# Nanobody substitutions against a PemK/MazF family toxin

The target is a type II toxin-antitoxin system PemK/MazF family toxin from Planctomycetota.

Target sequence: MPSTTTCKTGDVVLVRFPFTDLTTHKRRPVLVVSPNEFSARHGDIVIVPLTSRAQGREFQLDKWREAGLINPTWLKALIATVAESLVEKRLGSLHPKDEGKVASVLGTLIEAKFIG

Starting nanobody, numbered sequentially along the chain: QVQLQESGGGLVQPGGSLRLSCAASGDVRYIYDAGWYRQAPGHQRELVAVKEHGESPKYTESVKGRFTISRDNARKMVYLQMNSLKPEDTAVYYCNALIWGRDGDDGAYFDYWGQGTQVTVSS

A model of the two together, with the target as the first chain:
């Protein structure tokens, strides 16, 4: 299916992520954490991958269904920049009640002294 | 492994009806999106109908009011009810689905196509 999706901060989207997986059928859900302004300038988005494989409780979305997901879902403790053109479909948006959890996870990835 | 298999195509007179079925087999936990596309000789494949998760069905203009897509996740089936068929509906019809099904691993989604079923509306 061709990509026609424009991403916004907080969107839950499917991306084609082929470099470590040779199948072209596979799409991975990710959370967009970059500002809208970032993607407008760069054609890229910053993402946190999502998984149905259980992680620690501090990574678990409380409102995963409301975000367009169909099974309990965890944030992965990982951050990446990807081209917006790799987005295949928008599933939904992060529920506001999970924003604090995302902030906490990002805080474990980036040393506080590097955040202004 | 997931496979989509269409059935229900055939030869029908103008004004007739057909019901296409698409069976999803293998490790299928949920059909997230489902769609029907068609391709007539000398034409590009075109969208006919789509049912996206959480959304109402959508149809190409030429089939609105005549065709109905439905999805049965309990049975892992996708259907296209085609009424008031016209010679211009003659095409190979393809099922397409976005499948959430490779359970337990990482929650990935997979995009699959069926092999197609011929629908012929003879004048």
């Amino acid at each position: 299916m061709p990509s026609t999706t424009t991403c916004k901060t907080g969107d839950v989207v499917l991306v084609r992520f082929p470099f470590t997986d040779l199948t072209t059928h596979k799409r991975r859900p990710v959370l967009v954490v970059s500002p809208n302004e970032f993607s407008a300038r760069h054609g890229d988005i910053v993402i946190v991958p999502l998984t149905s494989r259980a992680q620690g409780r501090e990574f678990q979305l409380d409102k995963w269904r409301e975000a367009g997901l169909i099974n309990p879902t965890w944030l992965k403790a990982l951050i990446a920049t990807v081209a917006e053109s790799l987005v295949e479909k928008r599933l939904g948006s992060l529920h506001p009640k999970d924003e604090g959890k995302v902030a906490s996870v990002l805080g474990t990835l980036i040393e506080a002294k590097f955040i202004g | 492994q997931v496979q989509l298999q269409e059935s229900g195509g055939g030869l029908v007179q103008p004004g007739g009806s057909l019901r296409l079925s698409c069976a999803a087999s293998g490790d299928v936990r949920y059909i997230y999106d489902a769609g029907w596309y068609r391709q007539a000789p000398g034409h590009q494949r075109e969208l006919v109908a789509v049912k996206e998760h959480g959304e109402s069905p959508k149809y190409t203009e030429s089939v609105k009011g005549r065709f109905t897509i439905s999805r049965d996740n309990a049975r892992k089936m996708v259907y296209l009810q085609m009424n008031s068929l016209k010679p211009e509906d003659t095409a190979v019809y393809y099922c397409n689905a976005l499948i959430w099904g490779r359970d337990g691993d990482d929650g990935a989604y997979f995009d699959y196509w069926g092999q197609g079923t011929q629908v012929t509306v003879s004048s």

All structures and binding effects here are computer predictions, not measurements.

## CDR3, CDR2 and the target's loops

G104Y, in CDR3, makes no appreciable difference to predicted binding. Neither glycine nor tyrosine keeps a steady contact with the target here, and the starting design remains the parent.

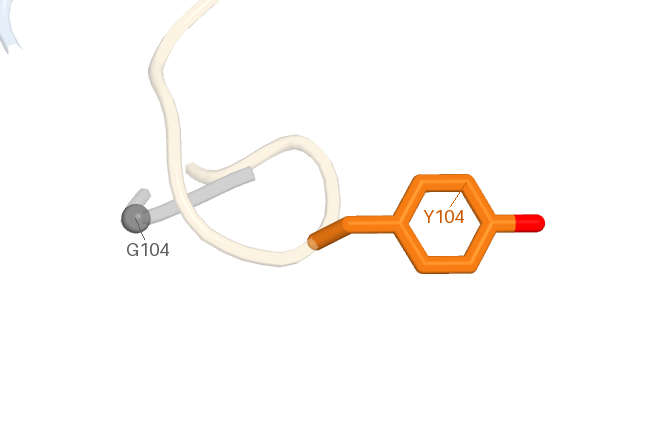
G104Y with the old binder overlaid on the new pose and no target residue near enough to draw; close-ups show old side chains in gray, new ones in orange and target residues in blue. Dashes in these pictures mark polar contacts in a single prediction; some don't hold up in repeat predictions, and the text doesn't count them.

Combining H53T in CDR2 with L98V and W100F in CDR3 gives a large predicted loss. In the parent, His53 grazes target Gly68 and Ile70, Leu98 rests against target Lys89, and Trp100 covers target Ile70 and Asn71. All three side chains shrink, which may remove support, but the mutant cannot be placed reliably enough to tell.

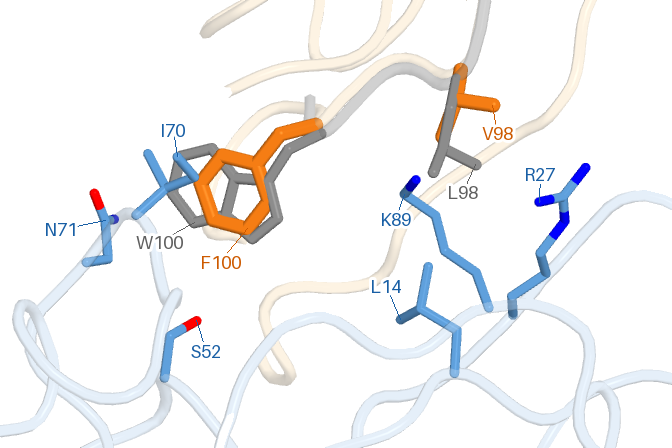
W100F and L98V with target Leu14, Arg27, Ser52, Ile70, Asn71 and Lys89.

The CDR3 substitution G107F brings a predicted gain. Glycine only skims target Pro29 and Ser52, whereas the phenyl ring lies against Ser52, probably filling unused space. Binder Tyr112 also picks up target His25. This mutant becomes the parent.

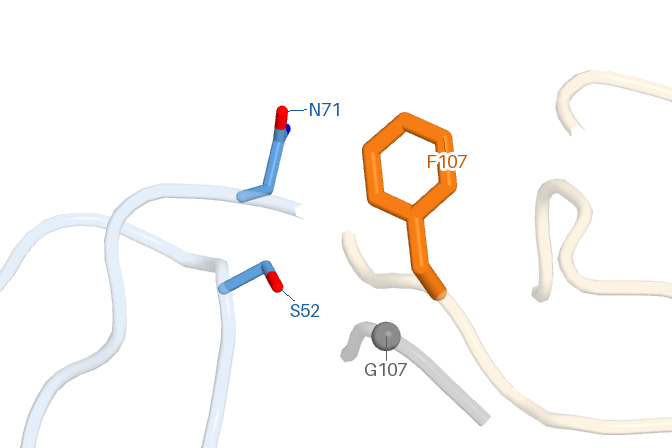
G107F with target Ser52 and Asn71.

A predicted loss follows from F107L, Y109R and Y112F, all in CDR3. The pose shifts: Leu107 takes over the contact with target Leu14 and the backbone hydrogen bond to target Arg27, both previously made by Tyr109. Arg109 forms a salt bridge with target Glu88, and Phe112 lets go of target His25. The new charge pair apparently cannot make up for the rearrangement.

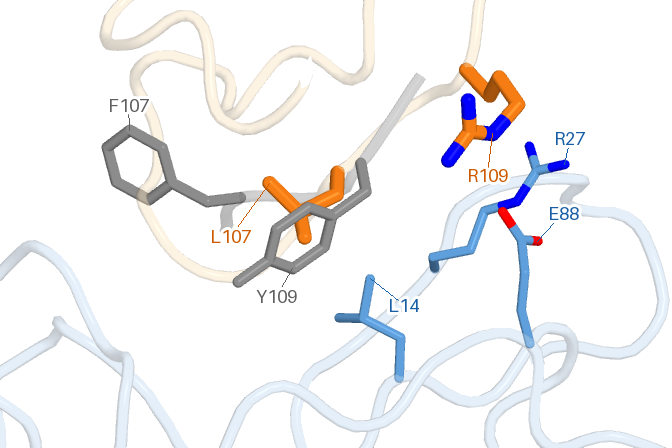
Y109R and F107L with target Leu14, Arg27 and Glu88, the old binder overlaid on the new pose.

With H53Y in CDR2, predicted binding is essentially unchanged. Tyrosine sits more fully against target Gly68 and Ile70 than histidine does, but the added contact brings no evident benefit, and His53 stays.

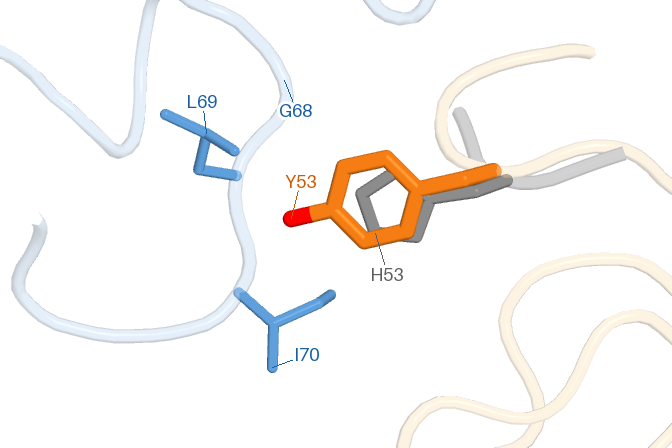
H53Y with target Gly68, Leu69 and Ile70.

D105E, in CDR3, is predicted to be neutral. Both acids lie alongside target Arg53 and form a salt bridge with it, suggesting that this pairing tolerates an extra methylene. The parent keeps Asp105.

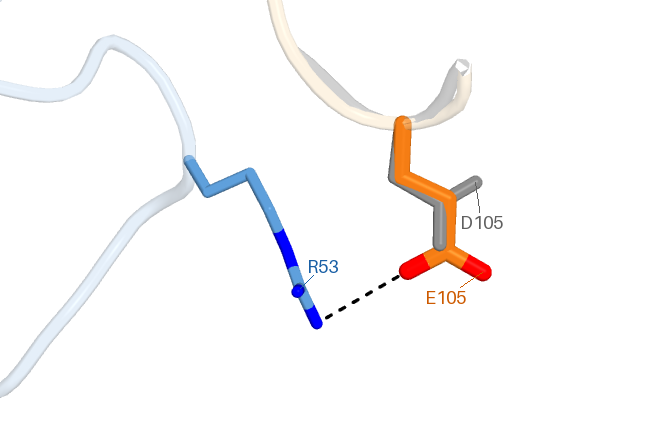
D105E with target Arg53.

## Around target Ile70, Arg27 and Arg28

R29F in CDR1, together with W100Q and D111Q in CDR3, yields a predicted gain. Arg29 has no stable partner, while Phe29 meets the hydrophobic side chain of target Ile70. Gln100 keeps tryptophan's contact with Ile70 and hydrogen-bonds to target Asn71. Gln111 gives up aspartate's salt bridge to target Arg27 and its backbone hydrogen bond to target His25. Improvements around Ile70 may outweigh that cost, though the effects cannot be separated. All three are carried forward.

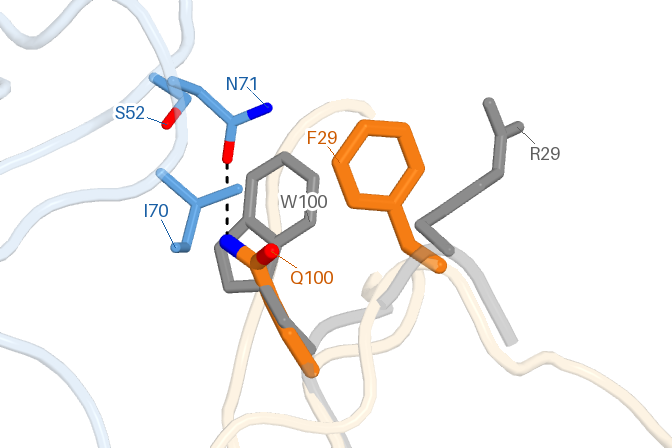
W100Q and R29F with target Ser52, Ile70 and Asn71.

Y30L in CDR1 causes a large predicted loss. Leucine still reaches target Ile70, so the contact at this position does not explain the result. However, binder Phe29 leaves Ile70 and binder Phe107 leaves target Ser52, hinting that the tyrosine ring helps organize the surrounding loops.

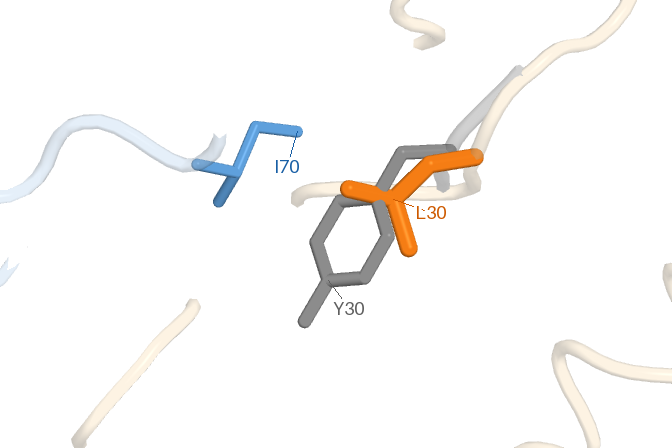
Y30L with target Ile70.

For Q111Y in CDR3, the outcome is a predicted gain. Glutamine only brushes target Arg27, but tyrosine settles against it, plausibly because a flat aromatic ring suits arginine's long chain and guanidinium group. Binder Leu98 also gains contact with target Leu14. Tyr111 joins the parent.

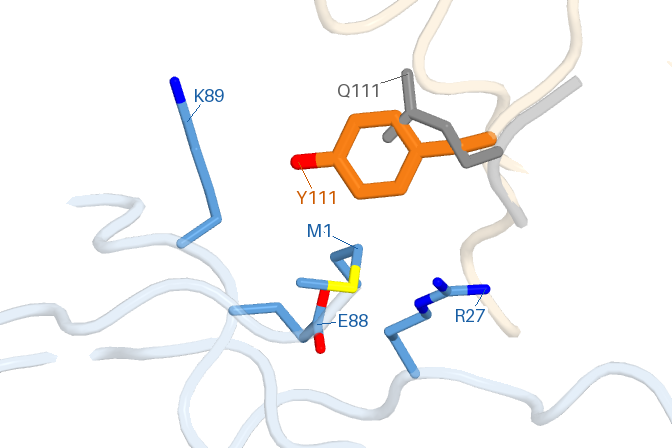
Q111Y with target Met1, Arg27, Glu88 and Lys89.

D106H, also in CDR3, leads to a predicted loss. Asp106 forms a salt bridge with target Arg28 and hydrogen bonds to target Thr51 and the Ser52 backbone. Histidine hydrogen-bonds to Arg28 and leans on target Ser52 and Arg53, but lacks the negative charge and the Thr51 bond. A compact carboxylate seems the better match for this polar site.

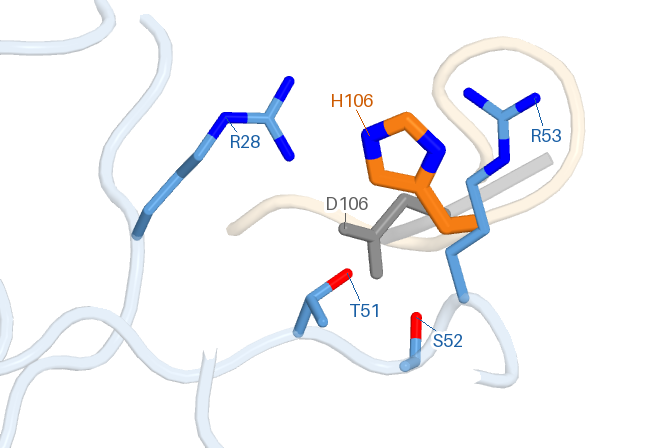
D106H with target Arg28, Thr51, Ser52 and Arg53.

The mutant carrying D33E in CDR1, H53Y in CDR2 and F107A in CDR3 shows a large predicted loss. Glu33 preserves the salt bridge to target Lys89, and Tyr53 touches target Gly68 as well as Ile70. Ala107 makes a backbone hydrogen bond to target Ser52 but lacks the ring that covered Ser52 and Asn71. Since H53Y alone was neutral in an earlier parent, the missing ring and the longer acid are the likelier causes.

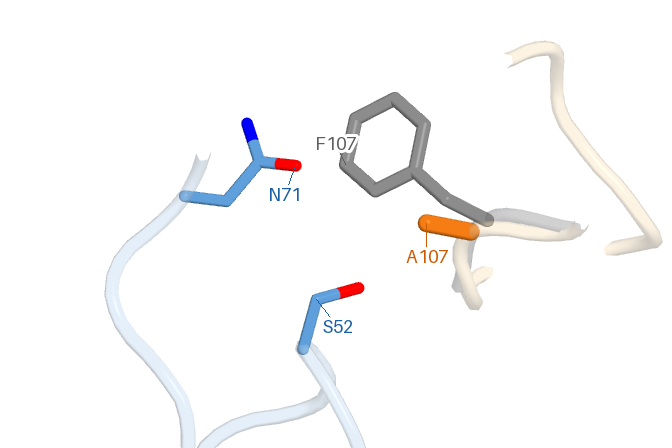
F107A with target Ser52 and Asn71.

F29Y in CDR1 leaves predicted binding about level. The ring moves from target Ile70 to Asn71, where it also makes a hydrogen bond. The exchange appears even, and Phe29 is retained.

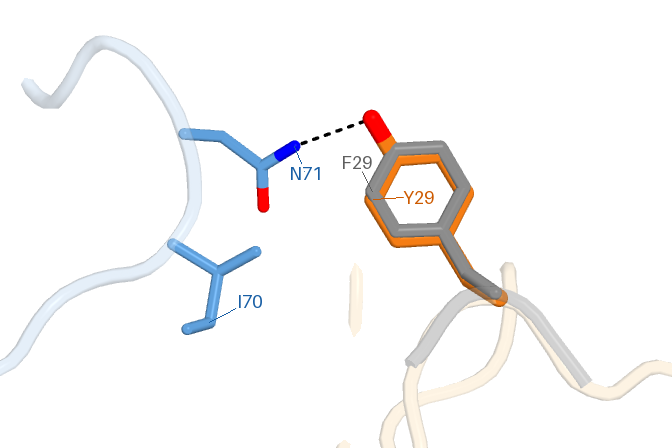
F29Y with target Ile70 and Asn71.

## Target Leu14, Lys89 and their neighbors

Y32L in CDR1, with D105T and D106G in CDR3, produces a large predicted loss. Tyr32 spans target Ile70, Lys89 and Leu91 and hydrogen-bonds to the target's Gly68 backbone, whereas leucine keeps only Ile70. Removing the two aspartates also breaks the salt bridges to target Arg53 and Arg28. Damage at either site could account for the result.

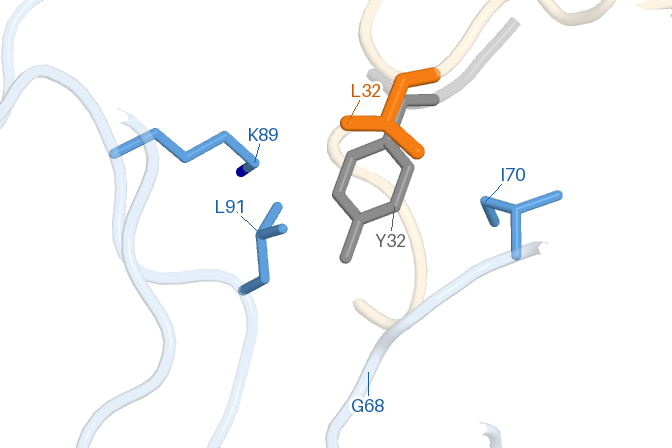
Y32L with target Gly68, Ile70, Lys89 and Leu91.

A large predicted loss accompanies Y30G in CDR1 combined with Y109F and Y111M in CDR3. Gly30 loses target Ile70, as does binder Phe29, and Met111 makes only glancing contact with target Met1 and Arg27. Phe109 keeps tyrosine's contacts and adds packing against target Arg27 and Leu91. The rings removed at binder positions 30 and 111 are therefore the stronger suspects.

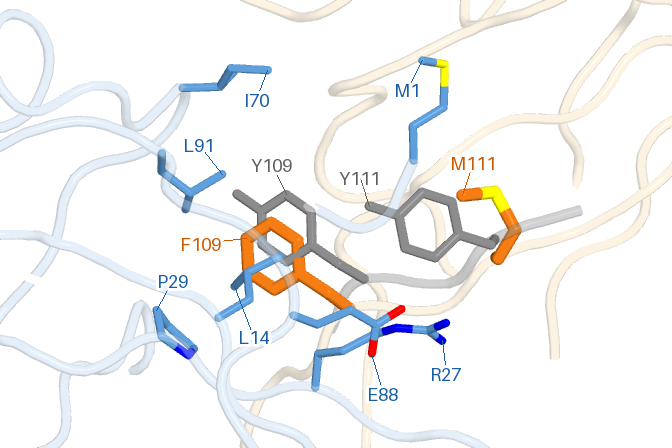
Y109F and Y111M with target Met1, Leu14, Arg27, Pro29, Ile70, Glu88 and Leu91.

D33G in CDR1 results in a predicted loss. The salt bridge to target Lys89 disappears, and binder Phe29 slips off target Ile70. Besides removing the charge, glycine may loosen the loop.

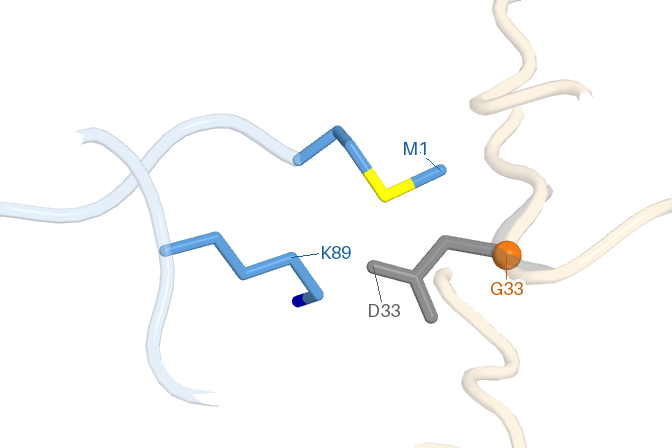
D33G with target Met1 and Lys89.

Together, D33E in CDR1, H53K in CDR2 and F110L in CDR3 give a large predicted loss. Glu33 still pairs with target Lys89 and Lys53 still touches target Ile70, while Leu110 meets target His25 instead of Lys26. These modest changes do not clearly explain the size of the effect. D33E has now appeared in two mutants with large predicted losses, but never alone.

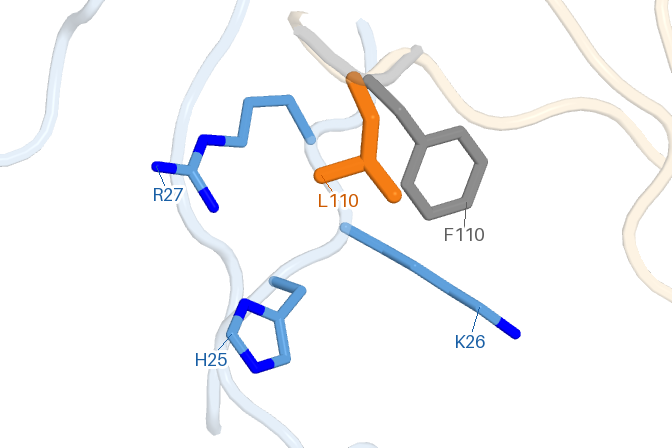
F110L with target His25, Lys26 and Arg27.

For Y32E in CDR1, the predicted loss is large. Glutamate forms no salt bridge with the nearby target Lys89, loses the hydrogen bond to target Gly68 and the contact with Ile70, and scarcely reaches Leu91. Binder His53, Leu98 and Phe107 also lose contacts. This partly hydrophobic surface appears to need a broad ring more than another charge.

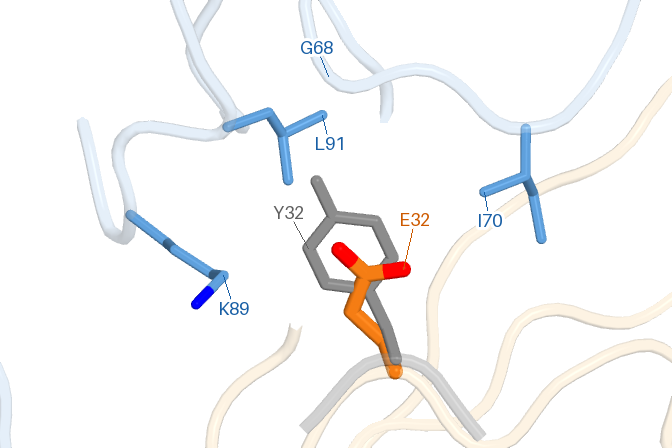
Y32E with target Gly68, Ile70, Lys89 and Leu91.

Y109I in CDR3 incurs a large predicted loss. Isoleucine retains the contact with target Leu14 and the backbone hydrogen bond to target Arg27, but loses target Pro29. Farther away, binder Tyr32 loses its bond to target Gly68, and binder Glu52 its salt bridge to target Lys89. A branched side chain may seat the nanobody differently than a flat ring does.

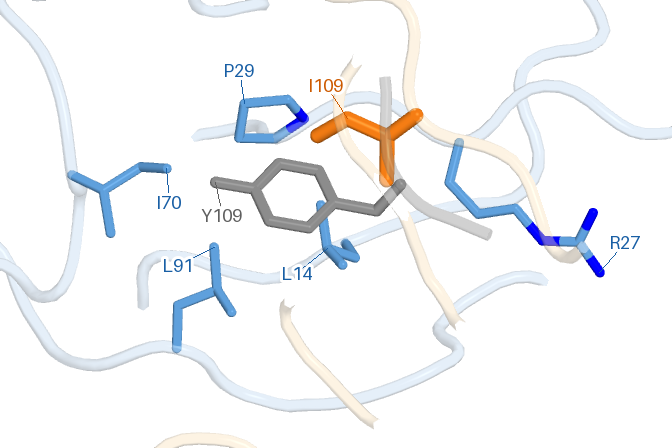
Y109I with target Leu14, Arg27, Pro29, Ile70 and Leu91.

## What the target wants from a binder

The best design carries R29F, W100Q, G107F and D111Y. It shows a large predicted gain over the start, and its interface is modelled with confidence.

Its sequence: QVQLQESGGGLVQPGGSLRLSCAASGDVFYIYDAGWYRQAPGHQRELVAVKEHGESPKYTESVKGRFTISRDNARKMVYLQMNSLKPEDTAVYYCNALIQGRDGDDFAYFYYWGQGTQVTVSS

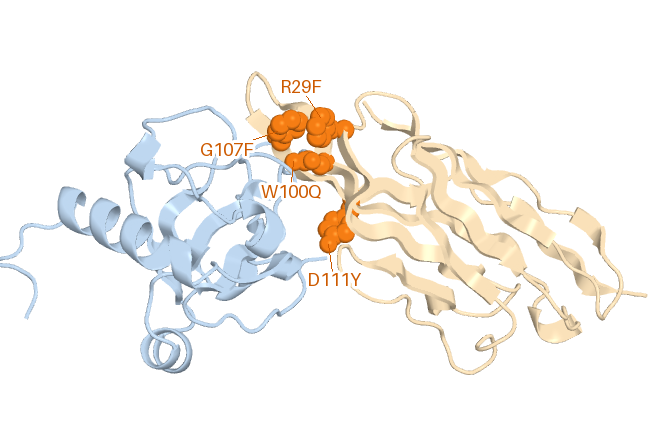
The whole final complex, with the target in pale blue, the binder in pale orange and side chains that differ from the start as orange spheres.

The predictions favor aromatic side chains at the main packing sites: binder Tyr30 against target Ile70, Tyr32 across target Ile70, Lys89 and Leu91, and Tyr109 over target Leu14 and Pro29. They also favor Phe107 beside target Ser52 and Asn71, and Tyr111 against target Arg27. Binder position 29 accepts phenylalanine or tyrosine, and Gln100 offers target Asn71 a polar partner, although its benefit is not isolated.

Acids are favored where they pair with the target's basic residues, especially binder Asp33 with target Lys89 and binder Asp106 with target Arg28. Binder Glu52 also pairs with Lys89, Asp103 meets target Lys26 and Arg28, and either acid at position 105 serves target Arg53.

The predictions argue against replacing the tyrosines at binder positions 30, 32 and 109 with aliphatic or charged residues, and against removing the charge at 33 or 106. Tyrosine at binder position 53 or 104 offers no predicted advantage, so added bulk is worthwhile only at selected sites.